The target is a peptidase C39 family protein from Budvicia aquatica.

Target sequence: MALRYKPPPSTCGPASLATILARYGSTETEADIAVQAYSSSRGTENWYLARYAQRLGYQYHFLTETDIAKVPTPSIIGVNVNRLNRAGNPSRAGHFITLLDSRDGYHLIADSLSGLHRLTAEEFEQKYRYRGFVLHIMKAEG

Starting nanobody binder, numbered sequentially: EVQLVESGGGVVQPGGSLRLSCVASRIIDDSYYAAWYRQTPGNQRDWLATIFNNGLTDYADSVKGRFTVSRDNAKNTVYLQMNSLRPEDTALYYCRDIVRGYWGQGTLVTVSS

Predicted complex (target, then binder):
């Protein structure tokens, strides 16, 4: 098998939502979500993600919560990665990641760029700059 | 398009072990996620585990500690190692590429005396 299959262009918002929905047993994929949430090379608008999740039968809440330990799970959260760009300045690129679970002082983070991480609040703050944007996704009560 | 083929299912006694394989028809690059699910007749698929691009795995509580997911990129294969099997683990097992949505046809695992 010679040809490598490459997914569509990186879409961290749709990836974050796909991660949550997979846990709920959904058949939705990052690729489908990127199309339906109007993803582009500039990213995906948060309200398009929420609207599509609602169309699929999930519930959502937007909220502001700067203490990672108080964020309801699972949620998509907005961050900047805590690293220097090529010019040596802090990166200002926005990024969506998934907070899958918080328990016993650890936060389970899925990040489409770097994988799964189990982080304390201190480790989380070392890796990311987080300003409190939360999109909480819930399975509707059946 | 990518095709996935599960294998390794069979009949095993309670307490036994099986290793399932999920082979992709094209090279799965290092970019994202593979997941395992299972299904019994008349029920929705249950999520079991997702392996991420850094090789770490998020497990459902029902299988944590008994099941292990791994990946061999050279063989284009994701594995599910199942230990300490119980009768309630009897199901049709599926792998999935959750980025692109590909499913296999499943492999049957039966745990009985």
């Amino acid at each position: 098998m010679a040809l490598r299959y490459k997914p569509p262009p990186s879409t961290c918002g749709p990836a974050s939502l796909a991660t949550i929905l997979a846990r709920y047993g959904s058949t939705e994929t990052e690729a489908d979500i990127a199309v339906q949430a109007y993803s582009s090379s500039r990213g995906t608008e948060n309200w398009y993600l929420a609207r599509y999740a609602q169309r699929l039968g999930y519930q959502y809440h937007f909220l502001t919560e700067t203490d990672i330990a108080k964020v309801p799970t699972p949620s998509i959260i907005g961050v900047n990665v805590n690293r220097l760009n090529r010019a040596g300045n802090p990166s200002r690129a926005g990024h969506f990641i998934t907070l899958l679970d918080s328990r016993d002082g650890y936060h389970l983070i899925a990040d489409s760029l770097s994988g799964l991480h189990r982080l304390t609040a201190e480790e989380f703050e070392q890796k990311y700059r987080y300003r409190g944007f939360v999109l909480h996704i819930m399975k509707a009560e059946g | 398009e990518v095709q996935l083929v599960e294998s390794g299912g069979g009949v095993v006694q309670p307490g036994g072990s099986l290793r399932l394989s999920c082979v992709a028809s094209r090279i799965i690059d290092d970019s994202y996620y593979a997941a395992w699910y299972r299904q019994t007749p008349g029920n929705q698929r249950d999520w079991l585990a997702t392996i991420f691009n850094n090789g770490l795995t998020d497990y459902a509580d029902s299988v944590k500690g008994r099941f292990t997911v791994s990946r061999d990129n050279a063989k284009n294969t994701v594995y599910l190692q199942m230990n300490s099997l119980r009768p309630e683990d009897t199901a049709l097992y599926y792998c999935r590429d959750i980025v692109r949505g590909y499913w296999g046809q499943g492999t049957l695992v039966t745990v009985s005396s």

All structures and effects on binding are computed predictions, not measurements.

What is the predicted net effect on binding of giving the starting binder valine in place of Ile27, threonine in place of Asn53 and isoleucine in place of Gly101?

Result: A large net loss. Ile27 rests on target Arg4, Asn53 hydrogen-bonds to the target backbone at Ser112 and Gly115, and Gly101 grazes target Thr29. The variant cannot be placed reliably, and no single substitution can be blamed. The starting design remains the template, the best so far and the base for new variants.

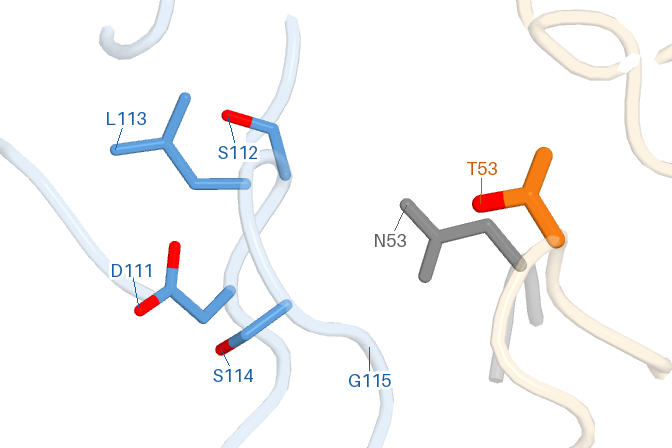
Threonine (orange) in place of Asn53 (gray), overlaid on the template's pose beside target Ser112 and Gly115 (blue). In every panel, a dashed line is a polar contact in that particular model; the description keeps to bonds found in a majority of the models.

What is the predicted verdict on aspartate in place of Asn53: tighter, looser or the same binding?

Result: Much looser. No dependable binding position emerges. Aspartate resembles asparagine in shape but cannot donate side-chain hydrogen bonds, and its charge probably suits the backbone carbonyls around target Ser112 poorly.

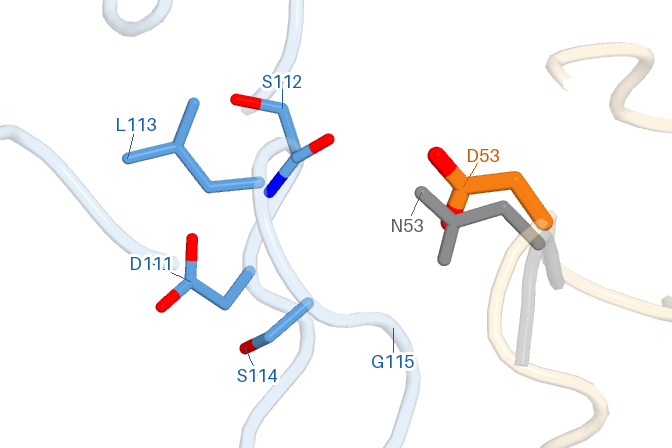
Aspartate in place of Asn53, overlaid near target Ser112 and Gly115.

Are serine in place of Asp29, arginine in place of Ser31 and arginine in place of Asn53 together predicted to improve or worsen binding?

Result: They improve it, and this variant becomes the template. Ser31 only grazes target Pro7, whereas Arg31 hydrogen-bonds to target Thr11 and forms a salt bridge with target Glu30. Arg53 trades asparagine's bonds for one to the backbone of target Leu113 and lies against target Ser114. Position 29 loses its faint contacts. Either arginine could explain the gain, which comes despite binder Lys64 approaching the like-charged target Arg103.

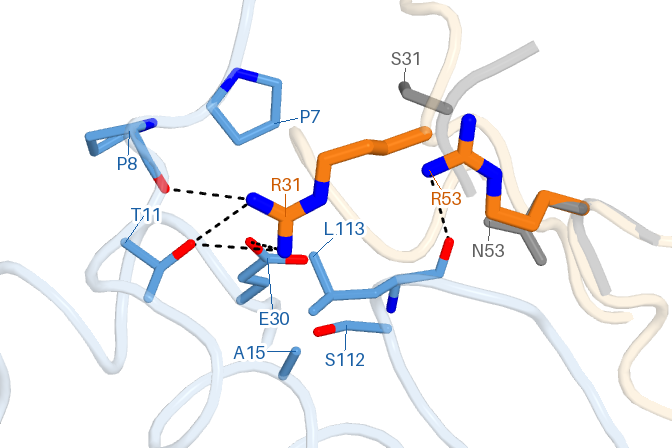
Arginines in place of Ser31 and Asn53, with target Thr11, Glu30 and Leu113.

Were the binder to carry aspartate in place of Leu56, how would it be expected to fare against the template?

Result: Likely far worse. Leu56 leans on target Leu116, while the variant finds no convincing fit. A shorter, charged side chain is presumably a poor partner for that hydrophobic surface.

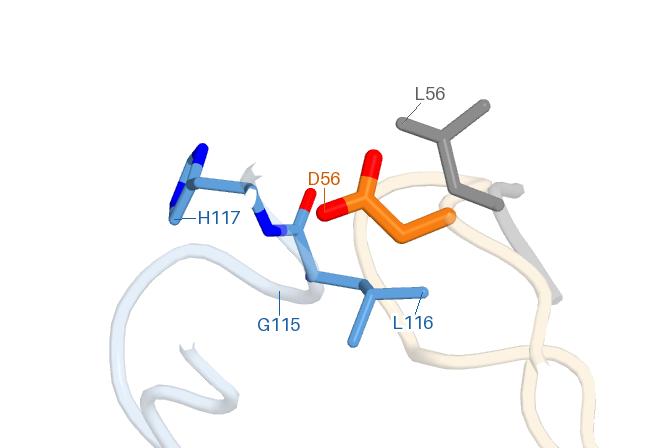
Aspartate in place of Leu56, overlaid beside target Leu116.

Is any binding penalty predicted from glutamate in place of Asp30, valine in place of Asp97 and tyrosine in place of Arg100?

Result: Yes, a heavy one. In the template, Asp30 has no lasting contact, Asp97 brushes target Thr29, and Arg100 lies against target Tyr5. The variant's placement is uncertain, and these sparse contacts do not reveal why.

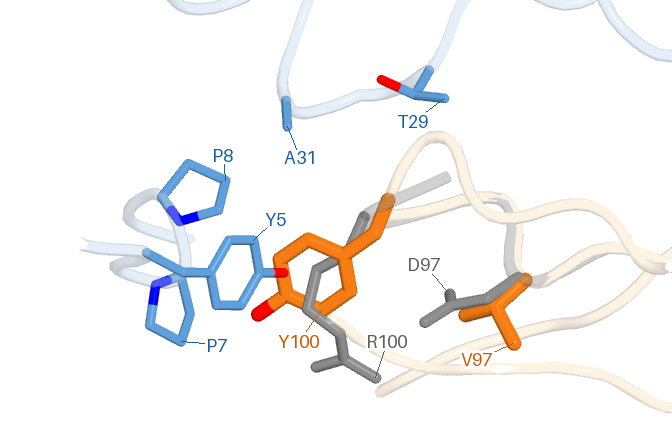
Tyrosine in place of Arg100 and valine in place of Asp97, with target Tyr5 and Thr29.

What is the predicted net effect on binding of leucine in place of Ile98?

Result: A net gain, making this the new template. Leu98 keeps the backbone-to-backbone hydrogen bond with target Glu30 and adds packing against Ala22 in a target helix. Binder Arg45 also comes to rest on target Thr27. Moving the side chain's branch one carbon outward seems to improve the hydrophobic fit.

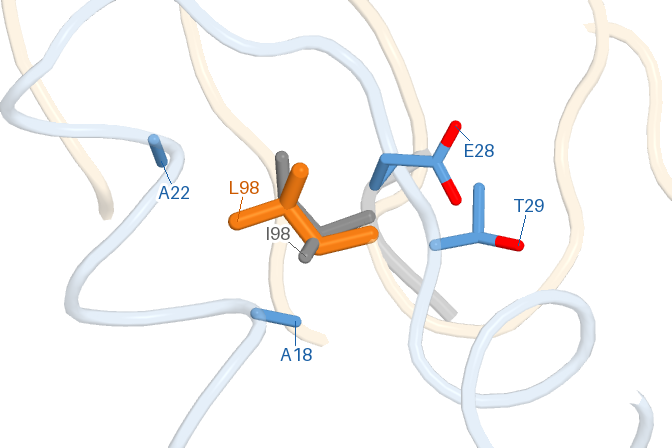
Leucine in place of Ile98, with target Ala18 and Ala22.

What is the predicted verdict on phenylalanine in place of Tyr32: tighter, looser or the same?

Result: Much looser. The variant has no trustworthy placement. Tyr32 meets target Ala15 and Ser112 in the starting design but has no persistent contact in the current template, so the contacts do not explain the cost of removing its hydroxyl.

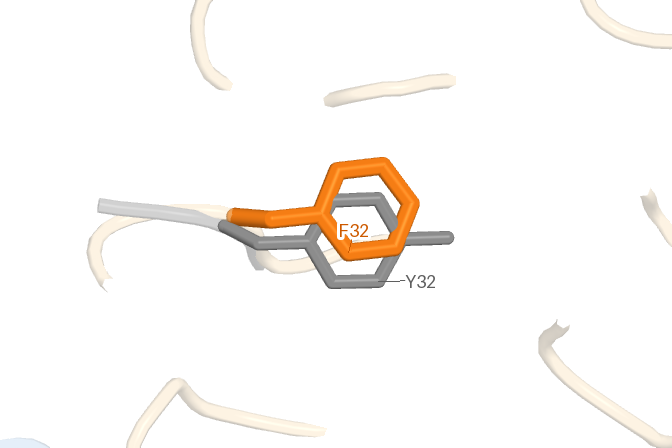
Phenylalanine in place of Tyr32, with no target residue near enough to show.

Is glutamine in place of Phe52 predicted to improve or worsen binding?

Result: It worsens it greatly. The ring nestles against target Thr19, Ala110, Gly115 and Leu116, spanning helix and strands. Polar, flexible glutamine probably cannot cover this largely nonpolar patch, and no clear binding position remains.

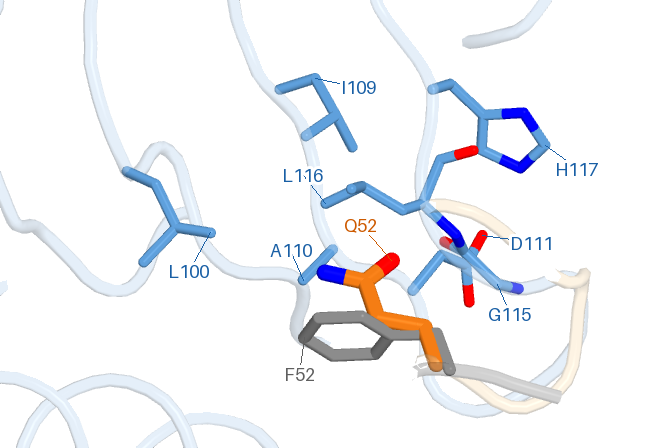
Glutamine in place of Phe52, overlaid near target Ala110, Gly115 and Leu116.

Were the binder to carry phenylalanine in place of Asp58, how would it be expected to compare with the template?

Result: Likely far worse. Asp58 forms a salt bridge with target Arg23, which an uncharged ring cannot reproduce. That loss, perhaps with the added bulk, may explain why the variant cannot be placed with confidence.

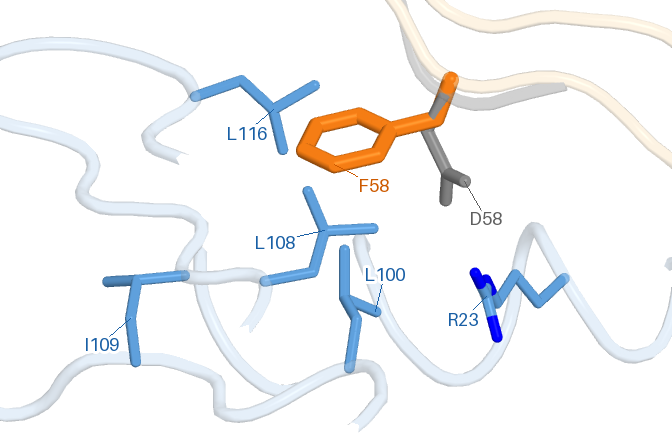
Phenylalanine in place of Asp58, overlaid beside target Arg23.

Is any binding penalty predicted from asparagine in place of Gly101?

Result: Yes, a large one. Both residues only skim target Thr29, but elsewhere binder Arg53 loses its hydrogen bond and packing with target Leu113. The effect looks indirect: glycine may allow a CDR3 loop shape that seats the whole binder.

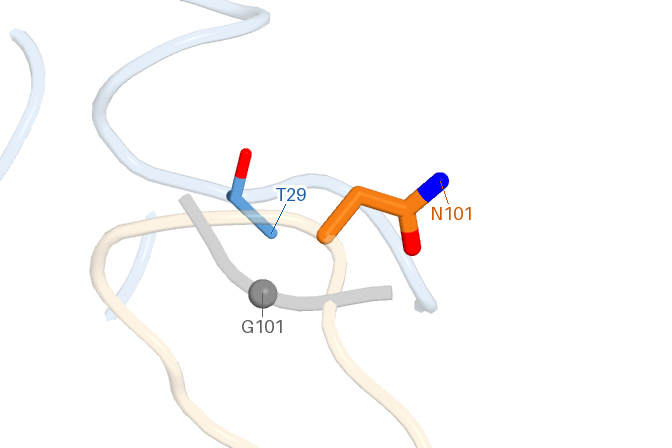
Asparagine in place of Gly101, with target Thr29.

What is the predicted net effect on binding of asparagine in place of Arg53, aspartate in place of Asn54 and valine in place of Leu98?

Result: A large net loss. In the template, Arg53 engages target Ser112 through Ser114, Asn54 rests on target Gly115 and hydrogen-bonds to the backbone of target Leu116, and Leu98 reaches target Ala22. The variant lacks a reliable fit. Shorter side chains or a new charge beside the target strand could be responsible.

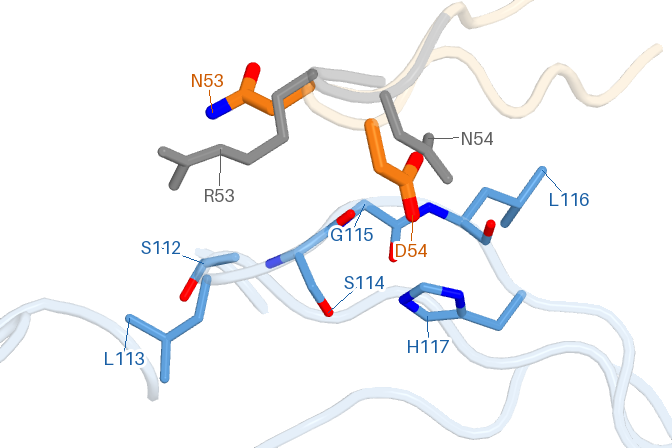
Asparagine in place of Arg53 and aspartate in place of Asn54, overlaid along target Ser112 through His117.

What is the predicted verdict on alanine in place of Arg53, isoleucine in place of Leu98 and lysine in place of Gly101: tighter, looser or the same?

Result: Much looser. Ala53 gives up arginine's packing and its bonds to the target backbone at Ser112 and Leu113. Ile98 keeps its backbone bond but loses target Ala22, while Lys101 merely brushes target Thr29 and Asp32. Binder Tyr33 also loses its hydrogen bond to target Glu30. Several losses probably add up.

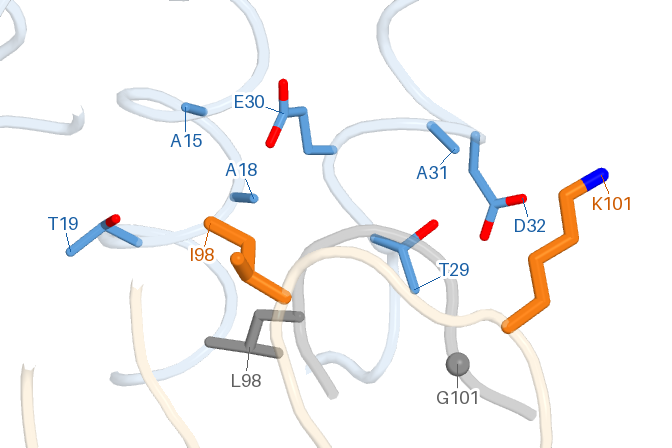
Isoleucine in place of Leu98 and lysine in place of Gly101, with target Thr29, Glu30 and Asp32.

Is leucine in place of Arg31 predicted to improve or worsen binding?

Result: It worsens it sharply. The variant's position is unresolved. Arg31 no longer holds target Thr11 and Glu30 steadily in this template, so direct contacts offer no explanation, though longer-range charge attraction might matter.

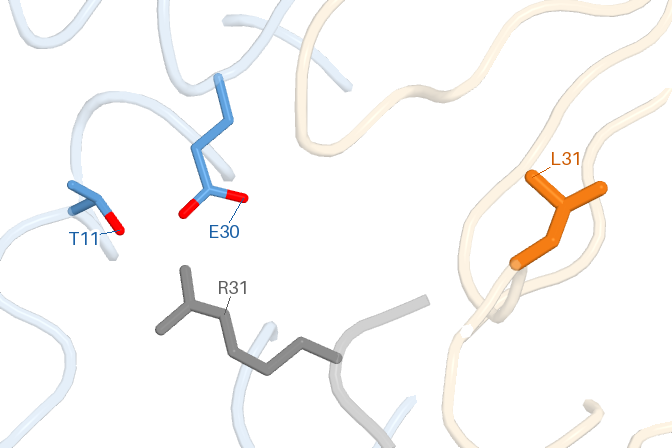
Leucine in place of Arg31, overlaid near target Thr11 and Glu30.

Were the binder to carry glutamate in place of Leu98, how would it be expected to fare against the template?

Result: Likely far worse. No convincing complex emerges. Leu98 touches target Ala22 and pairs with the backbone of target Glu30, so glutamate would presumably put negative charge against a nonpolar spot with acidic neighbours.

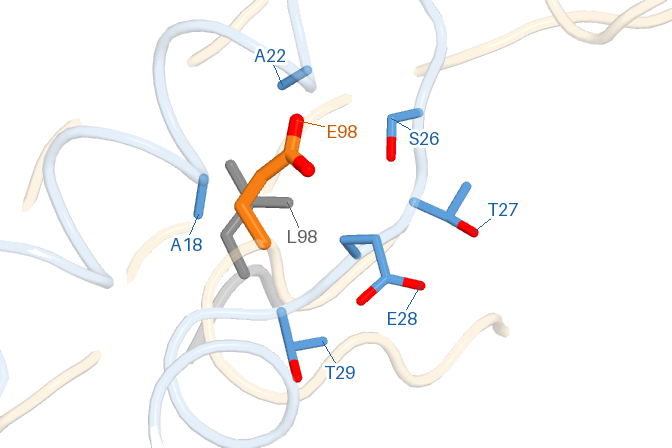
Glutamate in place of Leu98, overlaid near target Ala18, Ala22 and Glu28.

Is any binding penalty predicted from leucine in place of Phe52, asparagine in place of Asp58 and histidine in place of Val99?

Result: Yes, a severe one. The variant removes the ring beside target Ala110 and the charge facing target Arg23, and alters a residue whose backbone pairs with target Glu30 and Ala31. Any of these might account for its uncertain placement.

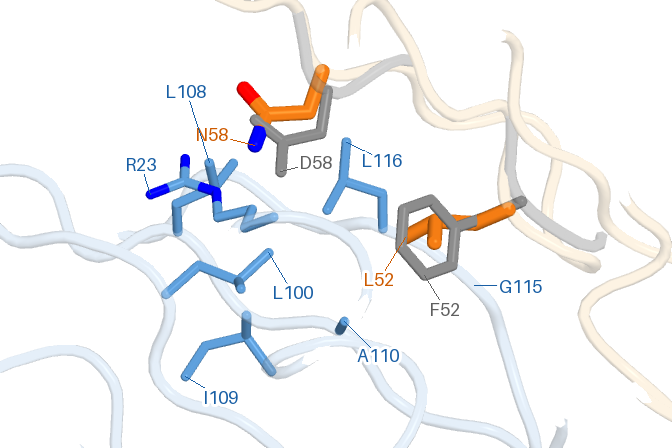
Leucine in place of Phe52 and asparagine in place of Asp58, overlaid near target Arg23, Ala110 and Leu116.

What is the predicted net effect on binding of alanine in place of Leu98, alanine in place of Val99 and phenylalanine in place of Arg100?

Result: A net loss. The binder shifts on the target. Ala98 retains the backbone bond to target Glu30 but misses target Ala22, and Ala99 loses the backbone bonds to target Glu30 and Ala31. Phe100 settles against target Tyr5, whereas Arg100 here only grazes target Thr29 and Ala31, but this apparently cannot compensate.

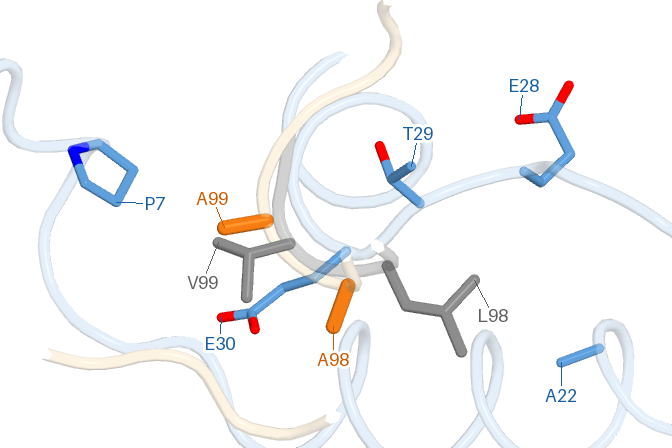
Alanines in place of Leu98 and Val99, with target Ala22, Thr29 and Glu30.

What is the predicted verdict on methionine in place of Leu56, threonine in place of Asp97 and leucine in place of Gly101: tighter, looser or the same?

Result: Much looser. Leu56 sits against target Leu116, while Asp97 and Gly101 scarcely meet target Thr29. The variant has no dependable fit, perhaps through altered packing or a reshaped CDR3, but the substitutions cannot be separated.

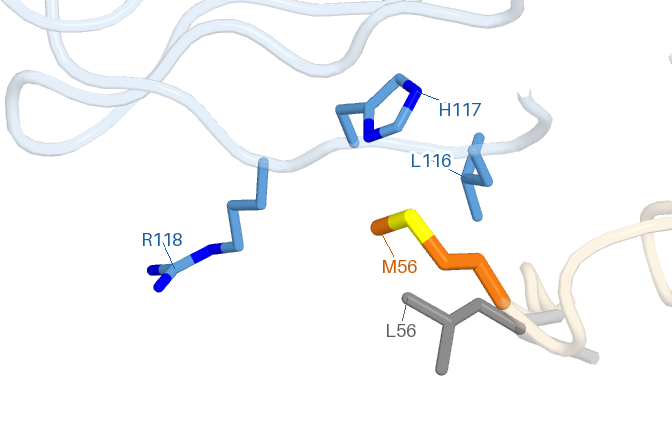
Methionine in place of Leu56, overlaid beside target Leu116, His117 and Arg118.

The best design carries Ser29, Arg31, Arg53 and Leu98. It is predicted to bind far better than the start, with a confidently modelled interface.

Final sequence: EVQLVESGGGVVQPGGSLRLSCVASRIISDRYYAAWYRQTPGNQRDWLATIFRNGLTDYADSVKGRFTVSRDNAKNTVYLQMNSLRPEDTALYYCRDLVRGYWGQGTLVTVSS

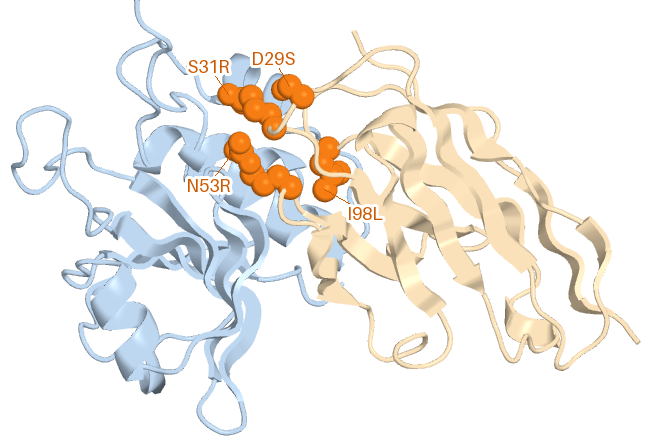
The final complex, with the target pale blue, the binder pale orange and side chains that differ from the start as orange spheres.

Along target Ser112 through Leu116, the predictions favor a binder with aromatic Phe52, hydrophobic Leu56, and Arg53 and Asn54 to hydrogen-bond with the backbone. At the target helix, they favor acidic Asp58 opposite target Arg23 and Leu98 against target Ala22, with the backbones of binder Leu98 and Val99 pairing along target Glu30 and Ala31. Binder Tyr33, Tyr37, Arg45, Trp47, Arg96 and Trp103 complete the interface, though no variant tests them.

The predictions disfavor acidic side chains at binder positions 53, 56 and 98, and losing the ring at 52 or the charge at 58. They also favor keeping binder Arg31, Tyr32 and Gly101, where single substitutions are costly despite little or no direct contact.